Substitutions in a nanobody against a Parapedobacter RNA polymerase alpha C-terminal domain

The target is the RNA polymerase alpha subunit C-terminal domain-containing protein of an unclassified Parapedobacter, possibly just one domain of it: MAESLSLTDVLHLPIAHMPGWSNTFRARCRACRFTTLQDIVSLGAAEVSRIKYLGPDCFRELVDFLHERELLLLLPH

Starting nanobody (numbered sequentially, not by an antibody scheme): QVQLVETGGGLVQAGGSLRLSCAASGSTSSIGAMGWFRQAPGKEREFVATIILVFDIGYYADSVKGRFTISRDNGKNMVYLQMHSLKPEDTAIYYCAARLELGRLREENVDYWGQGTQVTVSS

Here is the predicted structure of the unmutated complex.
Amino acid sequence: MAESLSLTDVLHLPIAHMPGWSNTFRARCRACRFTTLQDIVSLGAAEVSRIKYLGPDCFRELVDFLHERELLLLLPH
Amino acid sequence: QVQLVETGGGLVQAGGSLRLSCAASGSTSSIGAMGWFRQAPGKEREFVATIILVFDIGYYADSVKGRFTISRDNGKNMVYLQMHSLKPEDTAIYYCAARLELGRLREENVDYWGQGTQVTVSS
Repeated sequence: MAESLSLTDVLHLPIAHMPGWSNTFRARCRACRFTTLQDIVSLGAAEVSRIKYLGPDCFRELVDFLHERELLLLLPH
Repeated sequence: QVQLVETGGGLVQAGGSLRLSCAASGSTSSIGAMGWFRQAPGKEREFVATIILVFDIGYYADSVKGRFTISRDNGKNMVYLQMHSLKPEDTAIYYCAARLELGRLREENVDYWGQGTQVTVSS
């Protein structure tokens, strides 16, 4: 992380304000009304990975983003 | 506790293929990531590949991308490293590694190591 943020802060930061997401990911989040990472992780990995939500490609992007930043602990499975 | 046992090492010609297996036994339900490191003579042990078990997603060192594939079996206790297009530079002892938490696999956060299996790639 470029900034020193708490886990609570990261969960509530608007996705639109976070660098590193693809335009496709951002568009899917808008379509699903996911404003923050909290909105995503509250559903859990199994549910949010479904086509009606992120789908496999955007779910993979989510995991890659969290893995790179040592944030996978935020995603319940 | 967890025990890791590697098999499948050996001697292979450059350009050849080899598949390494790692069997995990013991209290394996808490393992978040498994993977492989390797150590060539006179060098530090280096990361090769990892698989995040619950998501079935693999990550690779740049030096092996496109040539090596990490995978797991349905039982979640076996992890494989399929190696193709082997080079003499891949010669090393390959170690299976496990981390109990979800996250990146790094030498300093490995909780369990296997004994290692020798891979030798001849020119």

Every structure and every change in binding here comes from computation, not measurement.

1. The first mutant combines I57F and D111N, with the starting nanobody as the reference. I57, in CDR2, rests against the target's R60 and V63, while D111, in CDR3, makes no lasting contact. Predicted affinity drops, so the reference stays. F57 keeps the isoleucine's partners and adds target F59, N111 remains unengaged, and the nanobody's R104 gains a hydrogen bond to the backbone of target E68. These contacts don't explain the loss, and neither substitution can be singled out.

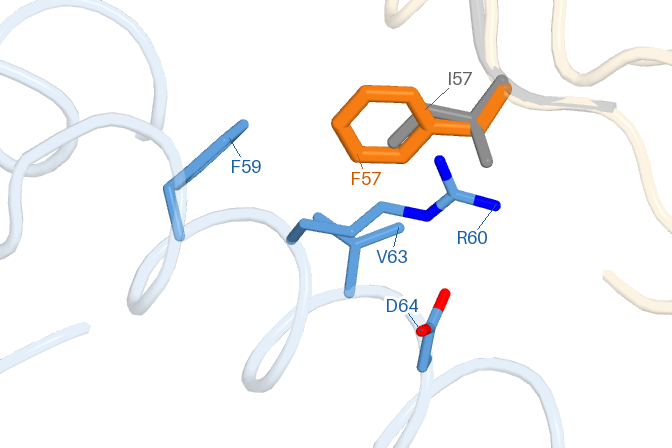
I57F beside target F59, R60, V63 and D64, with the old side chain gray, the new one orange and target residues blue. Here and below, any dashes link polar atoms that lie close in one sampled model; the description keeps to bonds found in a majority of the models.

2. Next come I57Y and L102N. I57 sits on target R60 and V63, and L102, in CDR3, lies against target L72 and H77. Engineered into the reference, the pair is predicted to loosen binding greatly. Y57 extends to target H67 and D64, hydrogen bonding to the latter, but N102 lets go of the target, and the nanobody's F55 loses target F59 and V63 while picking up L72. The new polar contact probably cannot repay the lost hydrophobic packing.

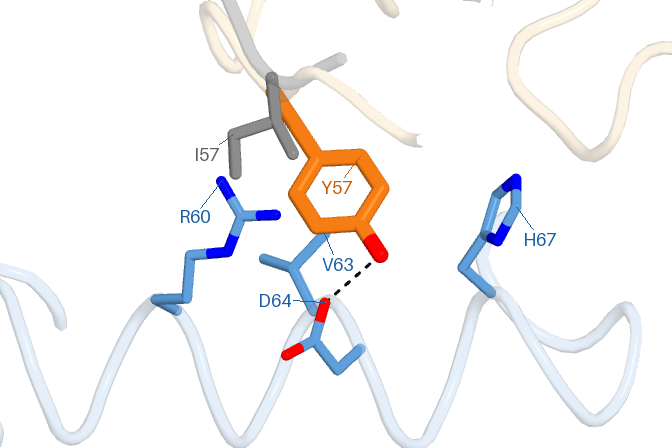
I57Y with target R60, V63, D64 and H67.

3. This mutant carries Y59W and G103T. The nanobody's Y59, in CDR2, hydrogen bonds to target D64 and leans on D64 and H67, while G103, in CDR3, only grazes target H67, E70 and L72. The modelled interaction is far weaker than the reference's. W59 still hydrogen bonds to D64 and now lies on V63 and H67, T103 makes only glancing contact, and the salt bridge from nanobody R99 to target E70 disappears. Extra bulk at either position may be nudging the loops out of place.

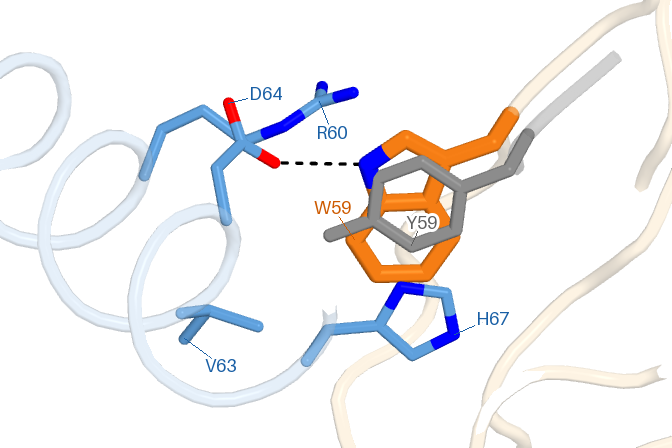
Y59W with target R60, V63, D64 and H67.

4. F55Y and I57P both fall in CDR2. F55 nestles among target A45, F59, V63, L75 and H77, with I57 alongside on R60 and V63. The computed verdict is strongly detrimental. No reliable binding arrangement emerges, so there are no new contacts to read. Tyrosine may bring a hydroxyl into a largely nonpolar patch, and proline may distort the loop by restricting its backbone.

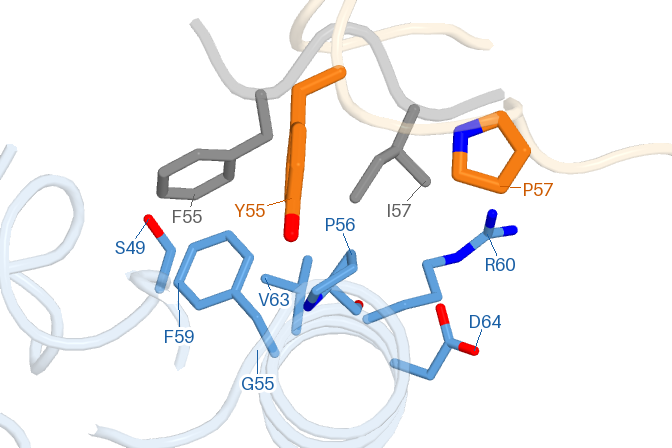
F55Y and I57P overlaid on the reference pose, near target F59, R60, V63 and D64.

5. R104H and R106N replace arginines in CDR3. R104 runs along target H67, E68 and E70 and forms a salt bridge with E68, whereas R106 just brushes E70. The prediction is a large loss of affinity. The mutant cannot be placed on the target with confidence. Both replacements are shorter and mostly or wholly neutral, so a plausible cause is the removal of positive charge facing the target's glutamates.

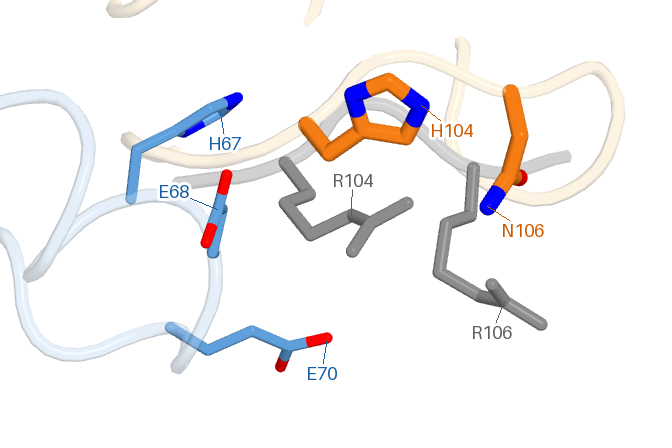
R104H and R106N with target H67, E68 and E70.

6. Here the substitutions are V54T and R104N. V54, in CDR2, touches target H77, and R104 covers target H67, E68 and E70, pairing its charge with E68. Together they are expected to loosen binding. T54 still meets H77, and N104 hydrogen bonds to E70 and the backbone of H67. However, the salt bridges from nanobody positions 104 and 99 are gone, and its I52 and F55 lose target H67 and A45, respectively. Neutral hydrogen bonds may be a poor trade for arginine's reach and charge.

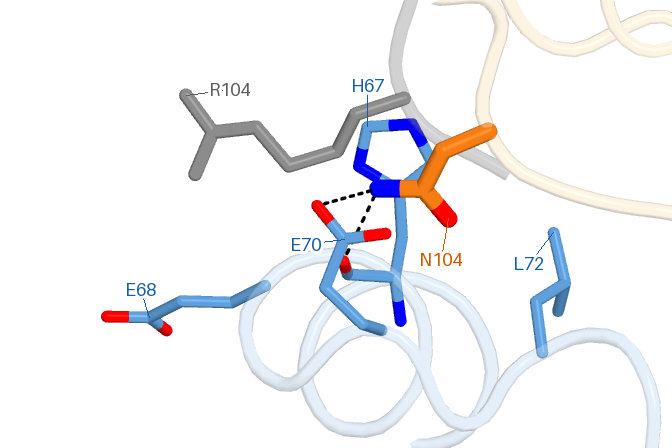
R104N with target H67, E68, E70 and L72.

7. I52L is paired with R99Y. I52, in CDR2, contacts target H67 and L72, and R99, in CDR3, forms a salt bridge with target E70. The mutant's predicted interaction falls far below the reference's. No trustworthy complex is found. Tyrosine cannot supply the charge for that salt bridge, and leucine branches differently from isoleucine and may fit less well, but their effects can't be separated.

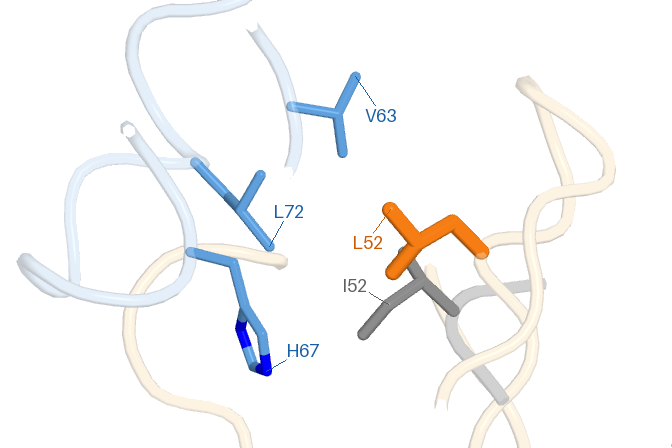
I52L with target V63, H67 and L72.

8. I57Q and R99H change the isoleucine lying on target R60 and V63 and the arginine paired with target E70. By calculation, this combination is highly detrimental. Its position on the target is left unresolved. Glutamine would put a polar amide against the nonpolar V63, and histidine is a short, usually uncharged stand-in for arginine, so either could be responsible.

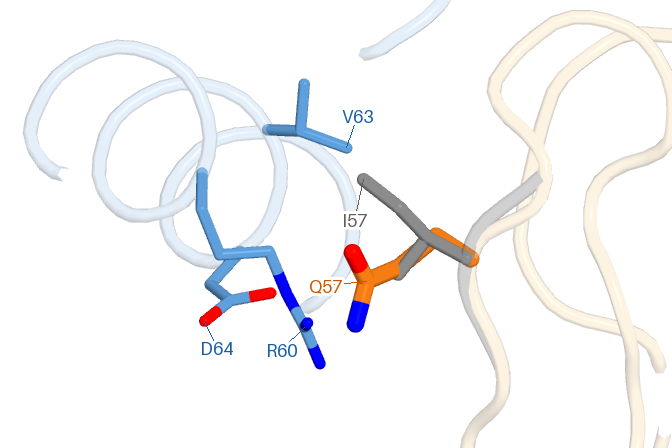
I57Q overlaid on the reference pose, with target R60, V63 and D64.

9. Now take G32E and F55W. G32, in CDR1, has no persistent contact, while F55 occupies the patch formed by target A45, F59, V63, L75 and H77. Predicted affinity rises, and this mutant becomes the reference. W55 reaches L72 in place of A45 and keeps the other partners, and E32 lightly touches H77. Nanobody R104 gains a hydrogen bond to the backbone of target E68, although I52 loses target H67 and R99 loses its salt bridge. The larger ring plausibly fills the hydrophobic patch better, though E32 may contribute too.

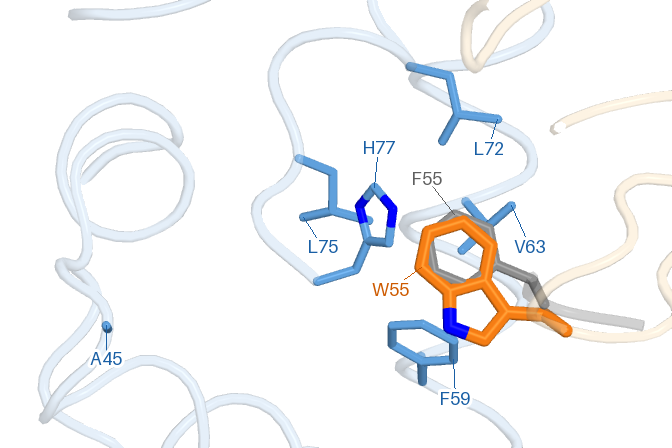
F55W among target A45, F59, V63, L72, L75 and H77.

10. V54L and R106K are both conservative substitutions. V54 rests on target H77, and in the current reference R106 makes a salt bridge with target E70. Built into that reference, they are predicted to weaken binding. L54 still touches H77 and K106 still pairs with E70, so the contacts offer no explanation. Finer geometry may matter, such as arginine's flat, broad charged group compared with lysine's single amine.

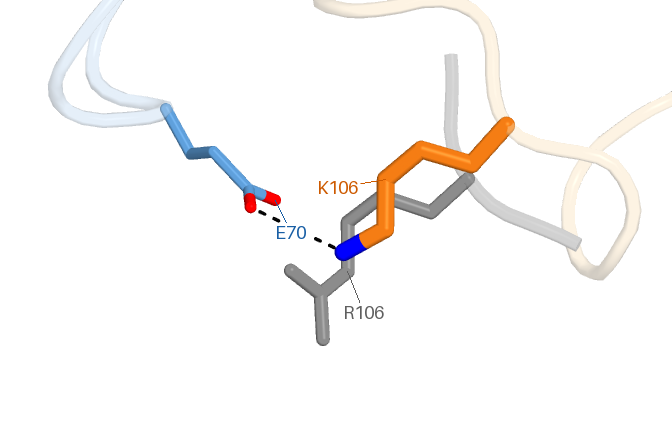
R106K with target E70.

11. This mutant has G58L and L102I. G58, in CDR2, skims target R60, and L102 sits against target L72. The computed interaction loses a great deal of strength relative to the reference. The model settles on no dependable pose. A leucine at 58 may crowd a spot where the backbone passes near the target, and isoleucine's branch next to the backbone may alter how CDR3 meets L72.

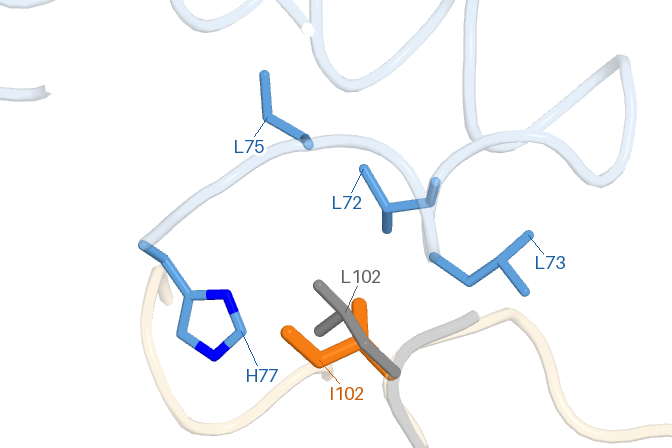
L102I overlaid on the reference pose, with target L72, L73, L75 and H77.

12. W55L comes with R104N. W55 spans target F59, V63, L72, L75 and H77, and R104 lies along target H67 and E70 while hydrogen bonding to the backbone of E68. The predicted verdict is severely detrimental. L55 holds only F59 and V63, and N104 stays on H67 and E70 but bonds to the H67 backbone instead. Leucine looks too small to cover the patch, although R104N also featured in the weaker mutant 6 and may share the blame.

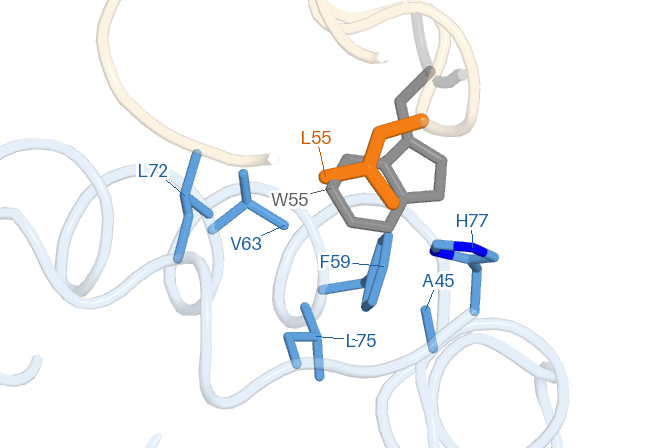
W55L among target A45, F59, V63, L72, L75 and H77.

13. D56G and I57F are neighbors in CDR2. D56 has no stable contact, and I57 rests on target R60 and V63. The prediction is a gain in affinity, making this the new reference. G56 stays clear of the target, F57 adds target F59, and the backbone of nanobody G58 hydrogen bonds to target R60, while W55 loses target L75. Because I57F was also in the weaker mutant 1, its value may depend on context. Glycine might let the loop seat the ring, or W55 might make a better neighbor, but neither idea is tested alone.

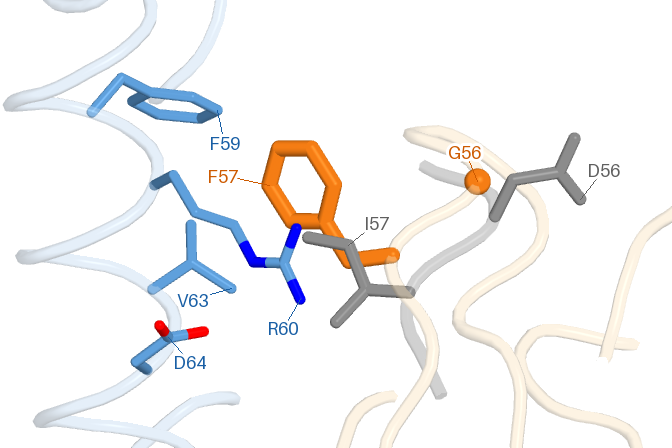
I57F and D56G with target F59, R60, V63 and D64.

14. Y59R is combined with G103D. The nanobody's Y59 hydrogen bonds to target D64 and lies against D64 and H67, and G103 makes slight contact with target H67 and L72. Introduced into the reference, they are predicted to loosen binding sharply. No convincing complex results. Arginine could in principle pair with D64 but gives up the aromatic ring, and aspartate adds bulk and negative charge near an already acidic surface.

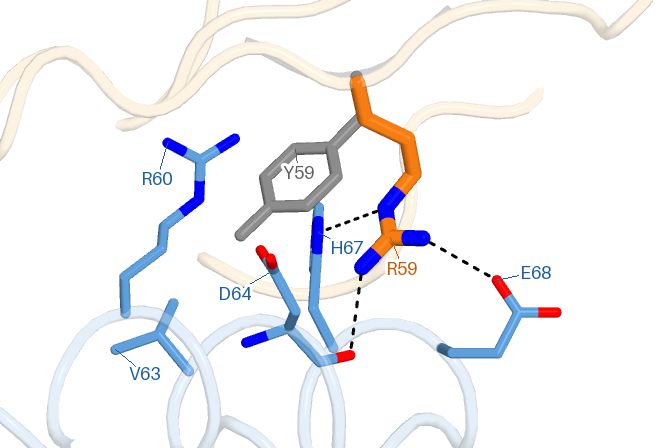
Y59R with target R60, V63, D64, H67 and E68.

15. L102I and R104G both alter CDR3. L102 contacts target L72 and H77, while R104 stretches over target H67 and E70 and bonds to the E68 backbone. The expected interaction is much weaker than the reference's. Its geometry remains uncertain. Glycine removes everything the arginine side chain provided, and L102I, also present in the poorly rated mutant 11, may add a shape mismatch.

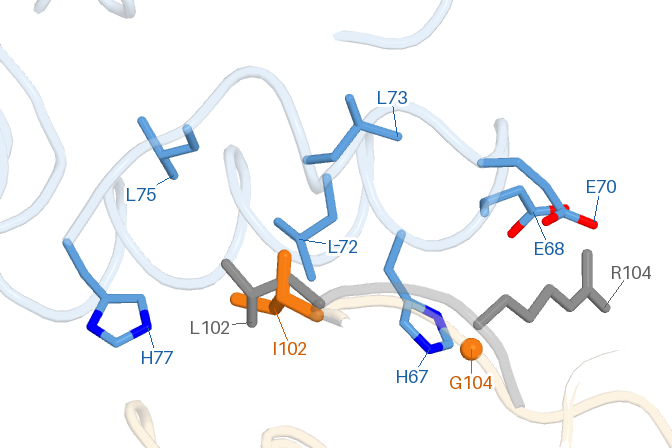
L102I and R104G overlaid on the reference pose, with target H67, E68, E70, L72 and H77.

16. F57L and Y59F trim side chains in CDR2. F57 lies on target F59, R60 and V63, and the nanobody's Y59 contacts target H67 and D64, hydrogen bonding to D64. The computed verdict is heavily detrimental. L57 no longer reaches target F59. The nanobody's new F59 sits on target V63, D64 and H67 but has no hydroxyl for the hydrogen bond. Losing that bond and the aromatic contact at 57 probably outweighs W55 regaining target L75.

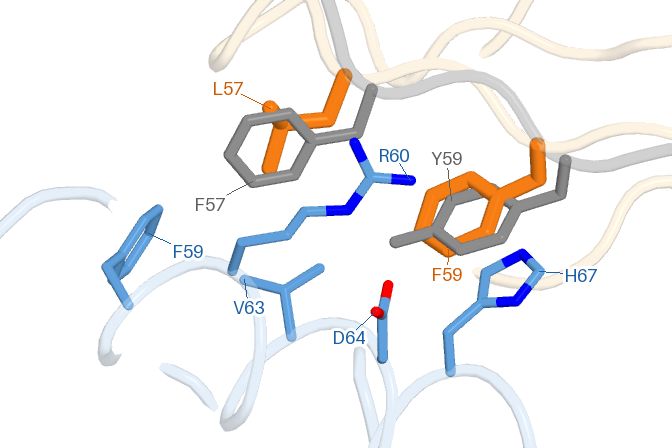
Y59F and F57L with target F59, R60, V63, D64 and H67.

The best design overall is mutant 13, which carries G32E, F55W, D56G and I57F and is predicted to bind far better than the start: QVQLVETGGGLVQAGGSLRLSCAASGSTSSIEAMGWFRQAPGKEREFVATIILVWGFGYYADSVKGRFTISRDNGKNMVYLQMHSLKPEDTAIYYCAARLELGRLREENVDYWGQGTQVTVSS

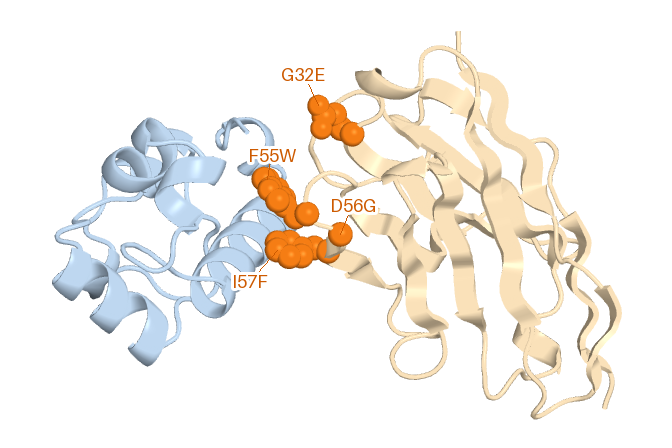
The whole final complex, with the target pale blue, the nanobody pale orange and side chains that differ from the start as orange spheres.

For this target, the predictions favor large aromatic side chains in CDR2 over the hydrophobic face. In the confidently modelled final complex, W55 covers target A45, F59, V63, L72 and H77, and F57, beside the glycine at 56, covers target F59, R60 and V63. They also favor glycine at 58, whose backbone bonds to target R60, and tyrosine at 59, which offers a ring to target H67 and a hydroxyl to D64. Around target H77, nanobody V54 and L102 supply nonpolar contact, with L102 also reaching L72, and E32 adds a hydrogen bond.

At the target's acidic loop and helix end, the predictions favor arginines in CDR3: R104 along H67 and E70, bonding to the E68 backbone, and R106 paired with E70. They disfavor removing those arginines or R99, shrinking the aromatics, putting polar residues or proline on the hydrophobic face, and enlarging G58 or G103. Even conservative changes at 52, 54, 102 and 106 appear only in mutants with weaker predicted binding. Since every substitution came with a partner, these preferences are inferences from pairs.